The target is the ATP-dependent Clp protease adaptor ClpS from a Bacteroidota bacterium: MNEESGKKELSRQEKGNDDRGWSLILHNDDHHTFDFVIGSLMEVLDHSAEQAEQCAFIAHTKGKCLVKKGHRDALLHQQGELARKGLVVSMKS

The starting binder is a 114-residue nanobody (VHH): QVQLVESGGGLVQAGGSLRLSCAASGSPLSNYDIGWYRQAPGKQRELVAAIFRSGSILYADSVKGRFTLSRDNAKNTVYLQMNSLKPEDTAVYYCNVIAPRGYWGQGTQVTVSS

This is the structural model for those sequences.
Amino acid sequence: MNEESGKKELSRQEKGNDDRGWSLILHNDDHHTFDFVIGSLMEVLDHSAEQAEQCAFIAHTKGKCLVKKGHRDALLHQQGELARKGLVVSMKS
Amino acid sequence: QVQLVESGGGLVQAGGSLRLSCAASGSPLSNYDIGWYRQAPGKQRELVAAIFRSGSILYADSVKGRFTLSRDNAKNTVYLQMNSLKPEDTAVYYCNVIAPRGYWGQGTQVTVSS
């Protein structure tokens, strides 16, 4: 990251409560087993089994679940990986 | 292949309690994630409580604090203790592996009168 690009990145990183305040949201789908959803969350988001179970349960019973908070670019990558597995995921600031 | 049979339903007054049983045969219950579901007339079947192979127990918001799920490995049975029952808890209750594969038992009817 060069100094001029770094100043823009640092400015976004210092306003970065917005950039770091992003949320990844898993939406319920009726096509995947709990085991598949749990495994996907553990693999892509590094969830413990208990975290992934809780998220899958909440998504199933409430329709959606916040599965991770973090920086926008990292969550975009993880959103892409989960979407490639067929899961319905969105991002929210 | 595990087979699950529900029992323990009945008629109870509002504020009362019931304990439902989910007896398993053919395989240890500890090999499966098990859920209690309910279906009221005209409504979709909904998952209200789950016990996972990890040992985690989770409840839907509508029953949290009133329902308690437990497992007795010696009897290969899962129990749903339902306290402070309300008329809106009236439904046929089913136990099944999670997510269900379309094979449902007869269920057990719970009716809560006011």

The site is mostly helical. It offers nonpolar side chains (F34, I38, A49, F57), acids (D35, E50, E53), the polar T33 and Q54, and a stretch formed by H60, T61 and K62. The nanobody meets it mainly through CDR2, with additions from CDR1, CDR3 and the framework. Numbering runs sequentially along each chain and follows no antibody scheme, and every mutation is in the binder. All structures and binding changes here come from a computational model, and none is measured.

The first step combines A50H, L58P and Y59F in CDR2. The predicted call is a large reduction in binding. In the starting design, binder A50 and L58 rest against target F57, L58 also meets target Q54, and Y59 only grazes F57. The variant has no reliable pose. Histidine may crowd the target's ring and proline may distort the strand, but the effects cannot be separated.

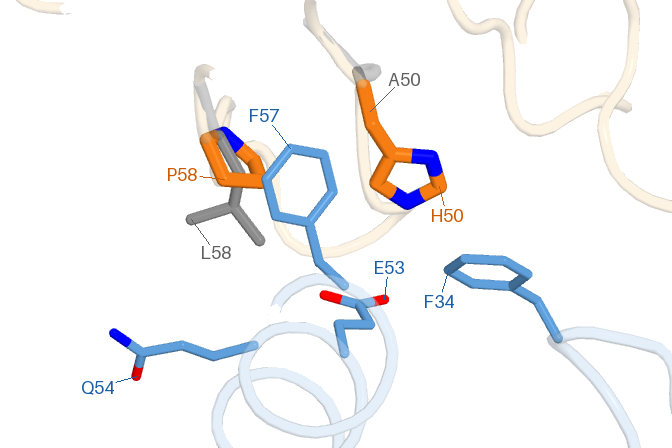
L58P and A50H laid onto the earlier pose near target F34, E53, Q54 and F57, with old side chains in gray, new ones in orange and target residues in blue. In every panel, a dashed line is a polar contact in that particular model; the discussion ignores those that don't recur across predictions.

Predicted affinity after Y59M stands far below that of the running best, still the starting design. Again the model cannot place the binder with confidence. The tyrosine's marginal contact with target F57 does not explain so large a loss, and its role may be to support the binder's own structure.

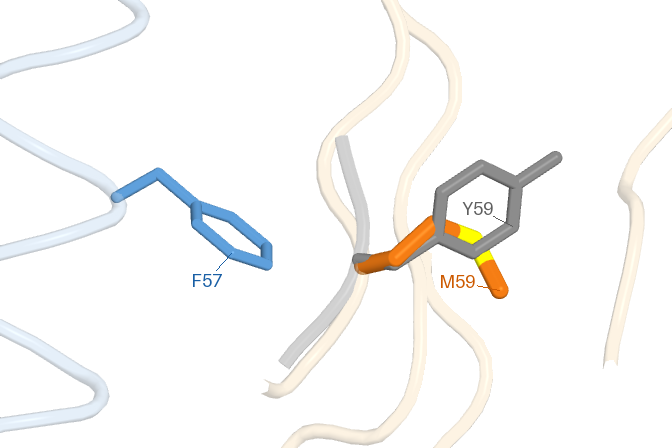
Y59M laid onto the earlier pose beside target F57.

It seems from the model that L58A, placed in the running best, is strongly favorable to binding. Alanine keeps the contact with target F57 and gives up the one with target Q54, which now hydrogen bonds to the backbone of binder I57. Binder D61 settles against target K62, while binder F52 loses touch with target F34. The smaller side chain plausibly makes room for the backbone bond. L58A is carried forward.

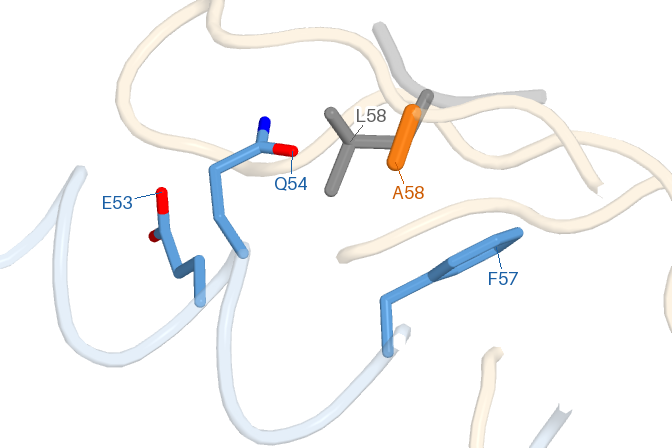
L58A with target E53, Q54 and F57.

A pass on F52S, S56T and I57Y predicts a severe blow to binding. Binder F52 spans target I38, E53 and F57, whereas serine reaches only F57. Position 56 trades target E50 and a hydrogen bond to E53 for contact with F57, and position 57 loses its backbone bond to target Q54. The pose shifts, bonding binder Y37 to target H60 but parting binder S54 from E53. The new contacts apparently cannot replace the old.

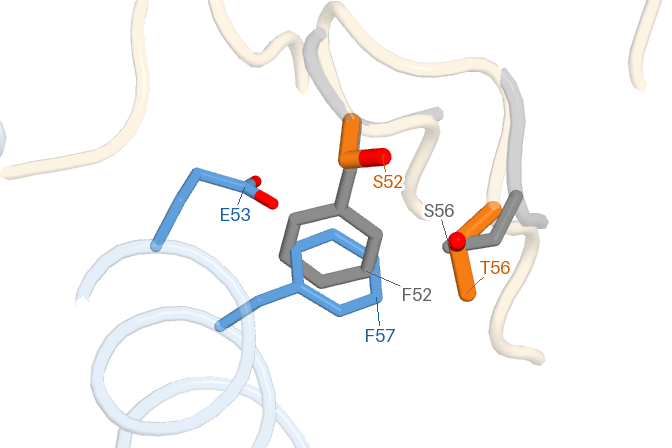
F52S and S56T near target E53 and F57, with the old binder laid onto the new pose.

Here is what S54T and I98L do in the model: they raise affinity. In CDR2, threonine keeps the serine's hydrogen bond to target E53 and lies against that residue instead of E50. In CDR3, leucine meets target F34 as isoleucine did, and elsewhere binder F52 loses contact with target F57. Threonine's extra methyl may improve the fit, but neither mutation can be credited alone. Both join the running best.

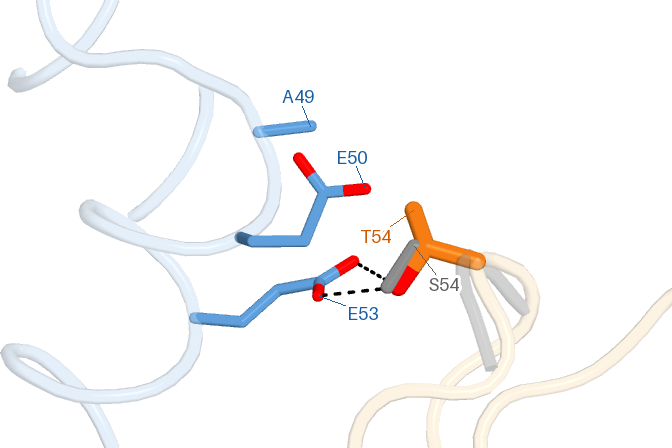
S54T with target A49, E50 and E53.

Next come D33L, A50Q and L98Y, and the predicted call is sharply reduced binding. Binder D33, in CDR1, sits near the like charges of target D35 and E53, while binder A50 and L98 touch target F57 and F34 respectively. No dependable pose emerges. Any relief from removing the charge may be outweighed by larger, more polar side chains against the target's rings.

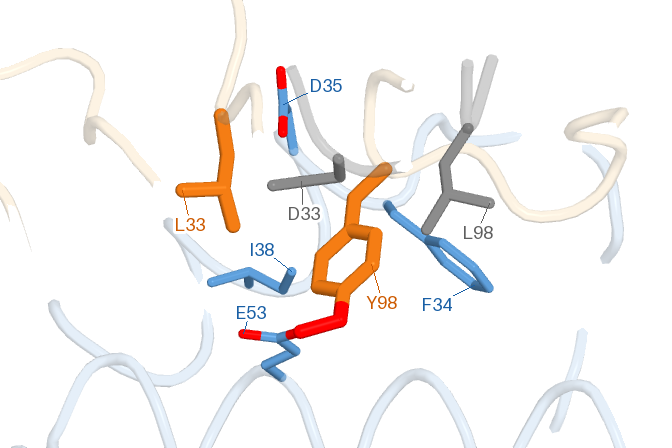
L98Y and D33L with target F34, D35, I38 and E53.

Modelled affinity after D33T stands far below that of the running best. Locally the change looks attractive: the repulsion disappears, and threonine touches target F34 and hydrogen bonds to target D35. Binder F52 also regains target F57. However, the backbone bond from binder I57 to target Q54 is lost. That may contribute, though the contacts do not fully explain the drop.

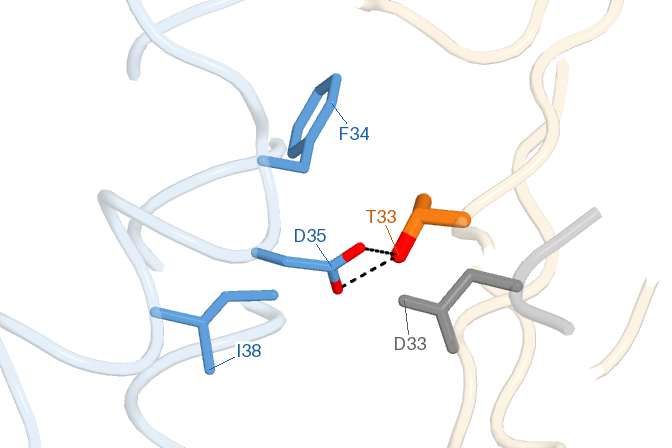
D33T with target F34, D35 and I38.

Together, F52L, S56Y and Y59E seem very unfavorable to predicted binding. They replace the ring lying against target I38 and E53, put bulk where a serine bonds to E53, and add an acid at the edge of target F57. With no trustworthy pose for the variant, the cause stays open.

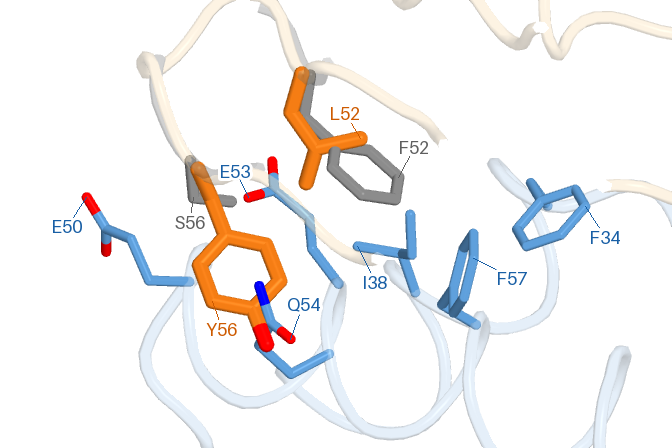
S56Y and F52L laid onto the earlier pose near target F34, I38, E53 and F57.

A pass on F52H alone suggests heavy damage to modelled binding, and the pose is again uncertain. Histidine keeps a flat ring, but a smaller and more polar one. The surface formed by target I38 and the aliphatic part of E53 probably needs phenylalanine's broad nonpolar face.

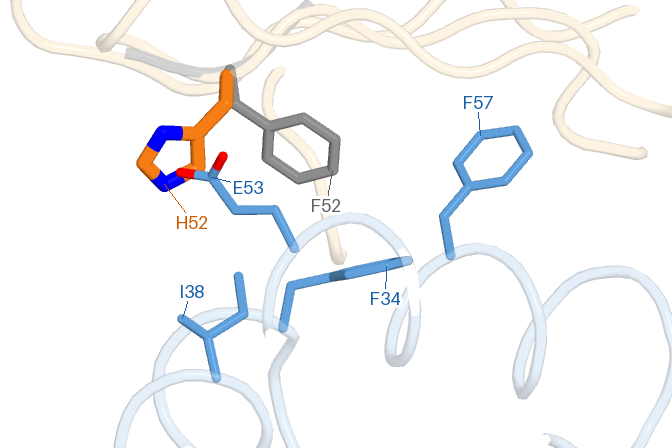
F52H laid onto the earlier pose near target F34, I38, E53 and F57.

Here is what S56R does to predicted affinity: it lowers it greatly. Arginine turns the serine's hydrogen bond with target E53 into a salt bridge and also touches target E50. Meanwhile binder T54 no longer lies against E53, and the bond from binder I57 to target Q54 goes. The charge suits this acidic patch, but the long side chain seems to unsettle its neighbors.

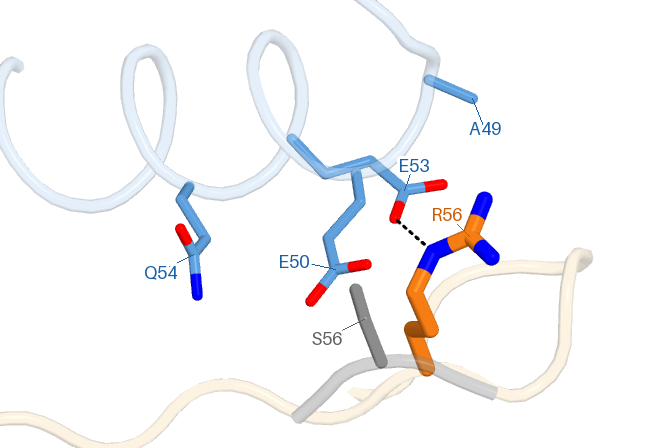
S56R with target A49, E50, E53 and Q54.

For D33Q, A99D and R101G, the predicted call is enhanced binding. Glutamine replaces the repulsion at binder position 33 with a hydrogen bond to target D35. In CDR3, A99 has no lasting contact, but aspartate lies against target T33 and F34 and bonds to the F34 backbone, despite the nearby charge of D35. Position 101 has no stable contact before or after.

Binder F52 also picks up target F34 and F57, binder T54 adds a backbone bond to target E53, and binder L47 loses F34. The new hydrogen bonds are a plausible source of the gain, which belongs to the set. All three mutations are carried forward.

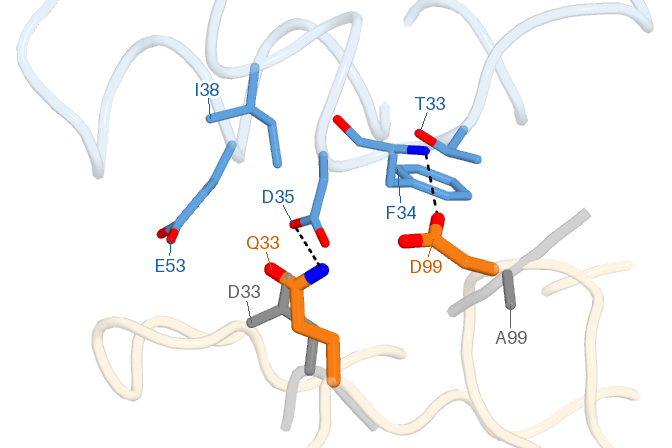
D33Q and A99D with target T33, F34, D35, I38 and E53.

Computed affinity after S56G, Y59W and L98Y stands far below that of the running best. Glycine has no hydroxyl to offer target E53, and binder T54 loses its backbone bond to the same residue. Binder W59 still only skims target F57, and Y98 still meets target F34. Weaker bonding around E53 is the visible cost, although the larger rings may share the blame.

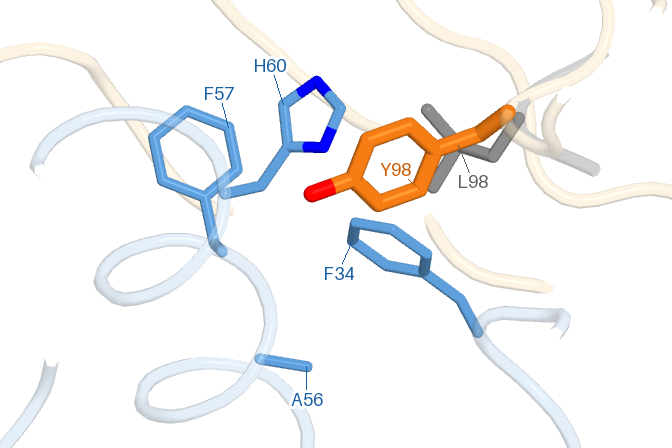
L98Y with target F34, A56, F57 and H60.

It seems that L29V is inconsequential for predicted binding. Neither side chain at this CDR1 position holds a contact with the target, which fits the result. The running best keeps L29.

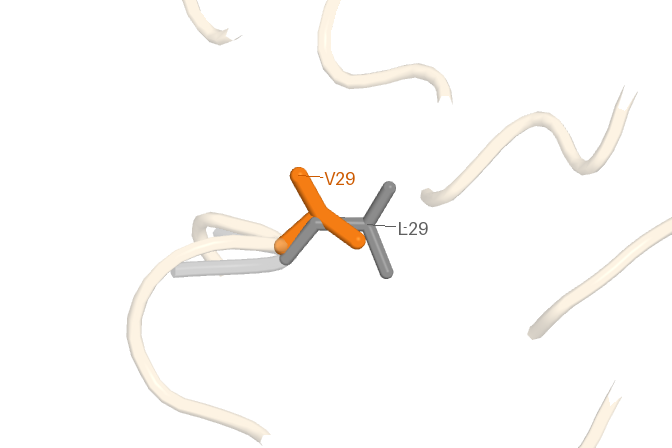
L29V, with no target residue close enough to be drawn.

A pass on F52L, S56G and Y59H points to much weaker modelled binding. Binder F52 by now reaches target F34, I38, E53 and F57, and leucine retains only E53. Glycine again forfeits the hydrogen bond to E53, and histidine merely brushes target Q54 and F57. The center of the interface appears to lose both nonpolar cover and polar anchoring.

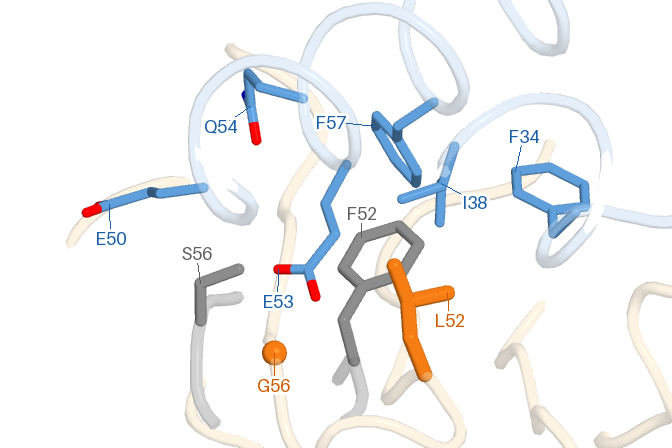
F52L and S56G with target F34, I38, E50, E53, Q54 and F57.

Here is the computed effect of L98F: it lowers affinity. Both side chains rest against target F34, so the contacts give no clear reason. An aliphatic residue may simply fit this space better than a ring, which would agree with the losses in the steps containing L98Y.

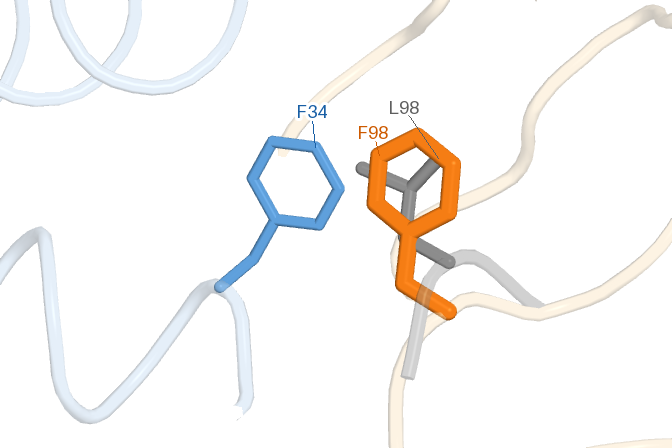
L98F beside target F34.

With T54I, A58D and L98F, the predicted call is a steep fall in binding, and no convincing pose is found. Isoleucine removes the hydroxyl with which binder T54 can bond to target E53, and aspartate puts a charge where alanine meets target F57. L98F alone costs less, so the CDR2 changes probably add to the damage.

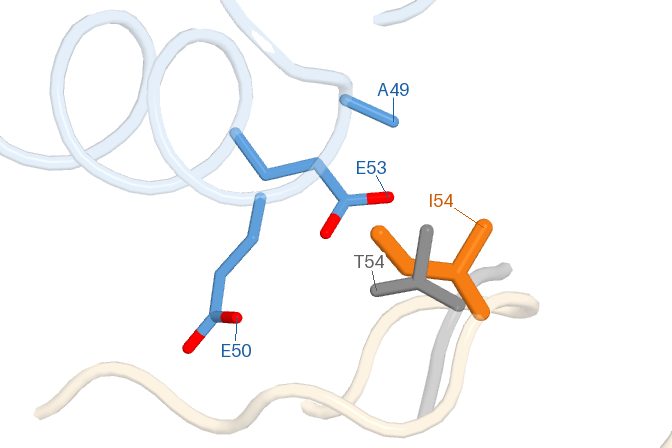
T54I laid onto the earlier pose near target A49, E50 and E53.

Predicted affinity after S56P stands below that of the running best. Proline touches target E50 but cannot donate a hydrogen bond to E53. Binder T54 loses its bonds to E53 too, and binder F52 leaves target F57. As with arginine, the effect spreads to neighbors, suggesting that serine helps hold this turn in position.

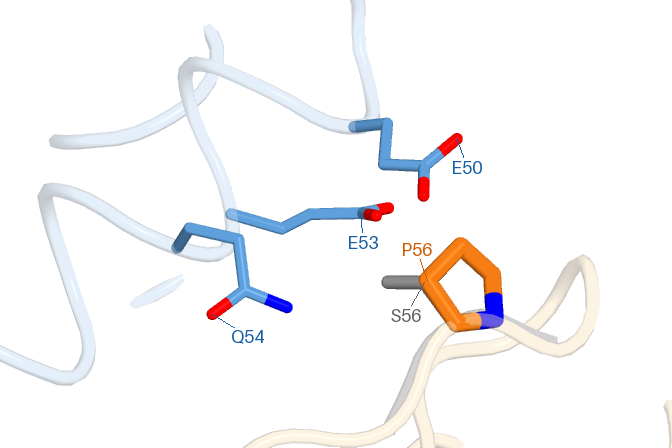
S56P with target E50, E53 and Q54.

In the model, R53N, L98F and P100R seem unfavorable to binding. Binder R53 forms a salt bridge with target D35, whereas asparagine only grazes target E53. Position 100 loses a faint contact with target T33, and position 98 stays on target F34. Binder L47 gains F34 and binder D99 closes on D35. Since L98F alone gives a comparable loss, this step does not establish the salt bridge's worth.

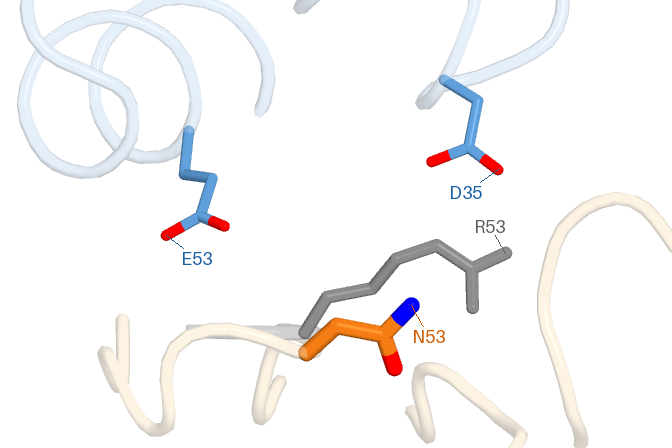
R53N with target D35 and E53.

A pass on T54S, A58L and D99A, all returns to starting residues, predicts weaker binding. Serine keeps a hydrogen bond to target E53 but loses threonine's backbone bond and snug contact. Alanine gives up target F34 and only just reaches T33, though binder L47 regains F34. Leucine returns to target Q54 and the backbone bond from binder I57 disappears, reversing what L58A does.

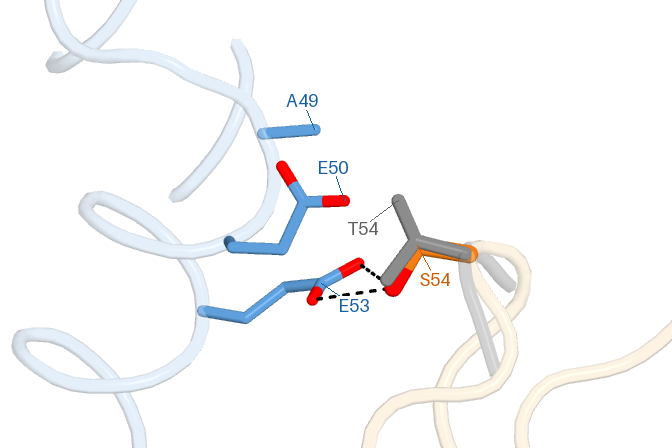
T54S with target A49, E50 and E53.

The best design overall carries D33Q, S54T, L58A, I98L, A99D and R101G. Its modelled interface is confident, and it is predicted to bind far better than the start: QVQLVESGGGLVQAGGSLRLSCAASGSPLSNYQIGWYRQAPGKQRELVAAIFRTGSIAYADSVKGRFTLSRDNAKNTVYLQMNSLKPEDTAVYYCNVLDPGGYWGQGTQVTVSS

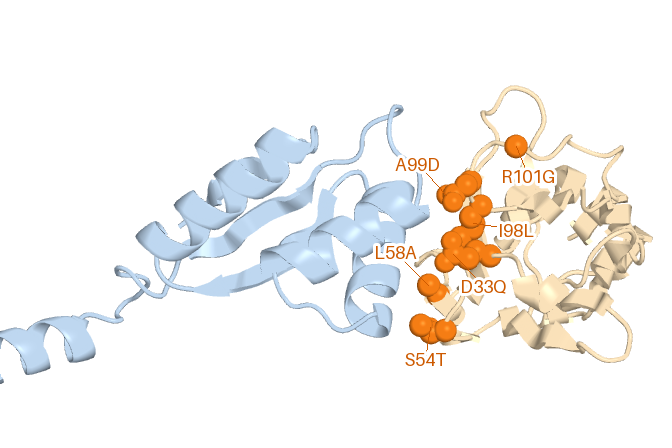
The whole final complex, with the target in pale blue, the binder in pale orange and the side chains that differ from the start as orange spheres.

For this target, the predictions favor a binder built around F52, whose nonpolar ring covers target F34, I38, E53 and F57. Small hydroxyl side chains, T54 and S56, supply hydrogen bonds to target E53. Alanines at binder positions 50 and 58 sit against target F57, and A58, the only gain shown in isolation, appears to let the backbone of binder I57 reach target Q54.

Around that core, the favored design places binder Q33 and R53 at target D35, with an aliphatic L98 and backbone-bonding D99 at target F34. In the framework, L47 lies across target F57, H60 and T61, and D61 forms a salt bridge with target K62, though neither is varied here. The predictions disfavor replacing binder F52 or S56, restoring bulk at 58, and placing threonine at 33 or an aromatic ring at 98. They also favor keeping Y59 despite its slight contact. Above all, they argue against a new hydrogen bond or salt bridge that comes at the expense of the existing CDR2 contacts with target E53 and Q54.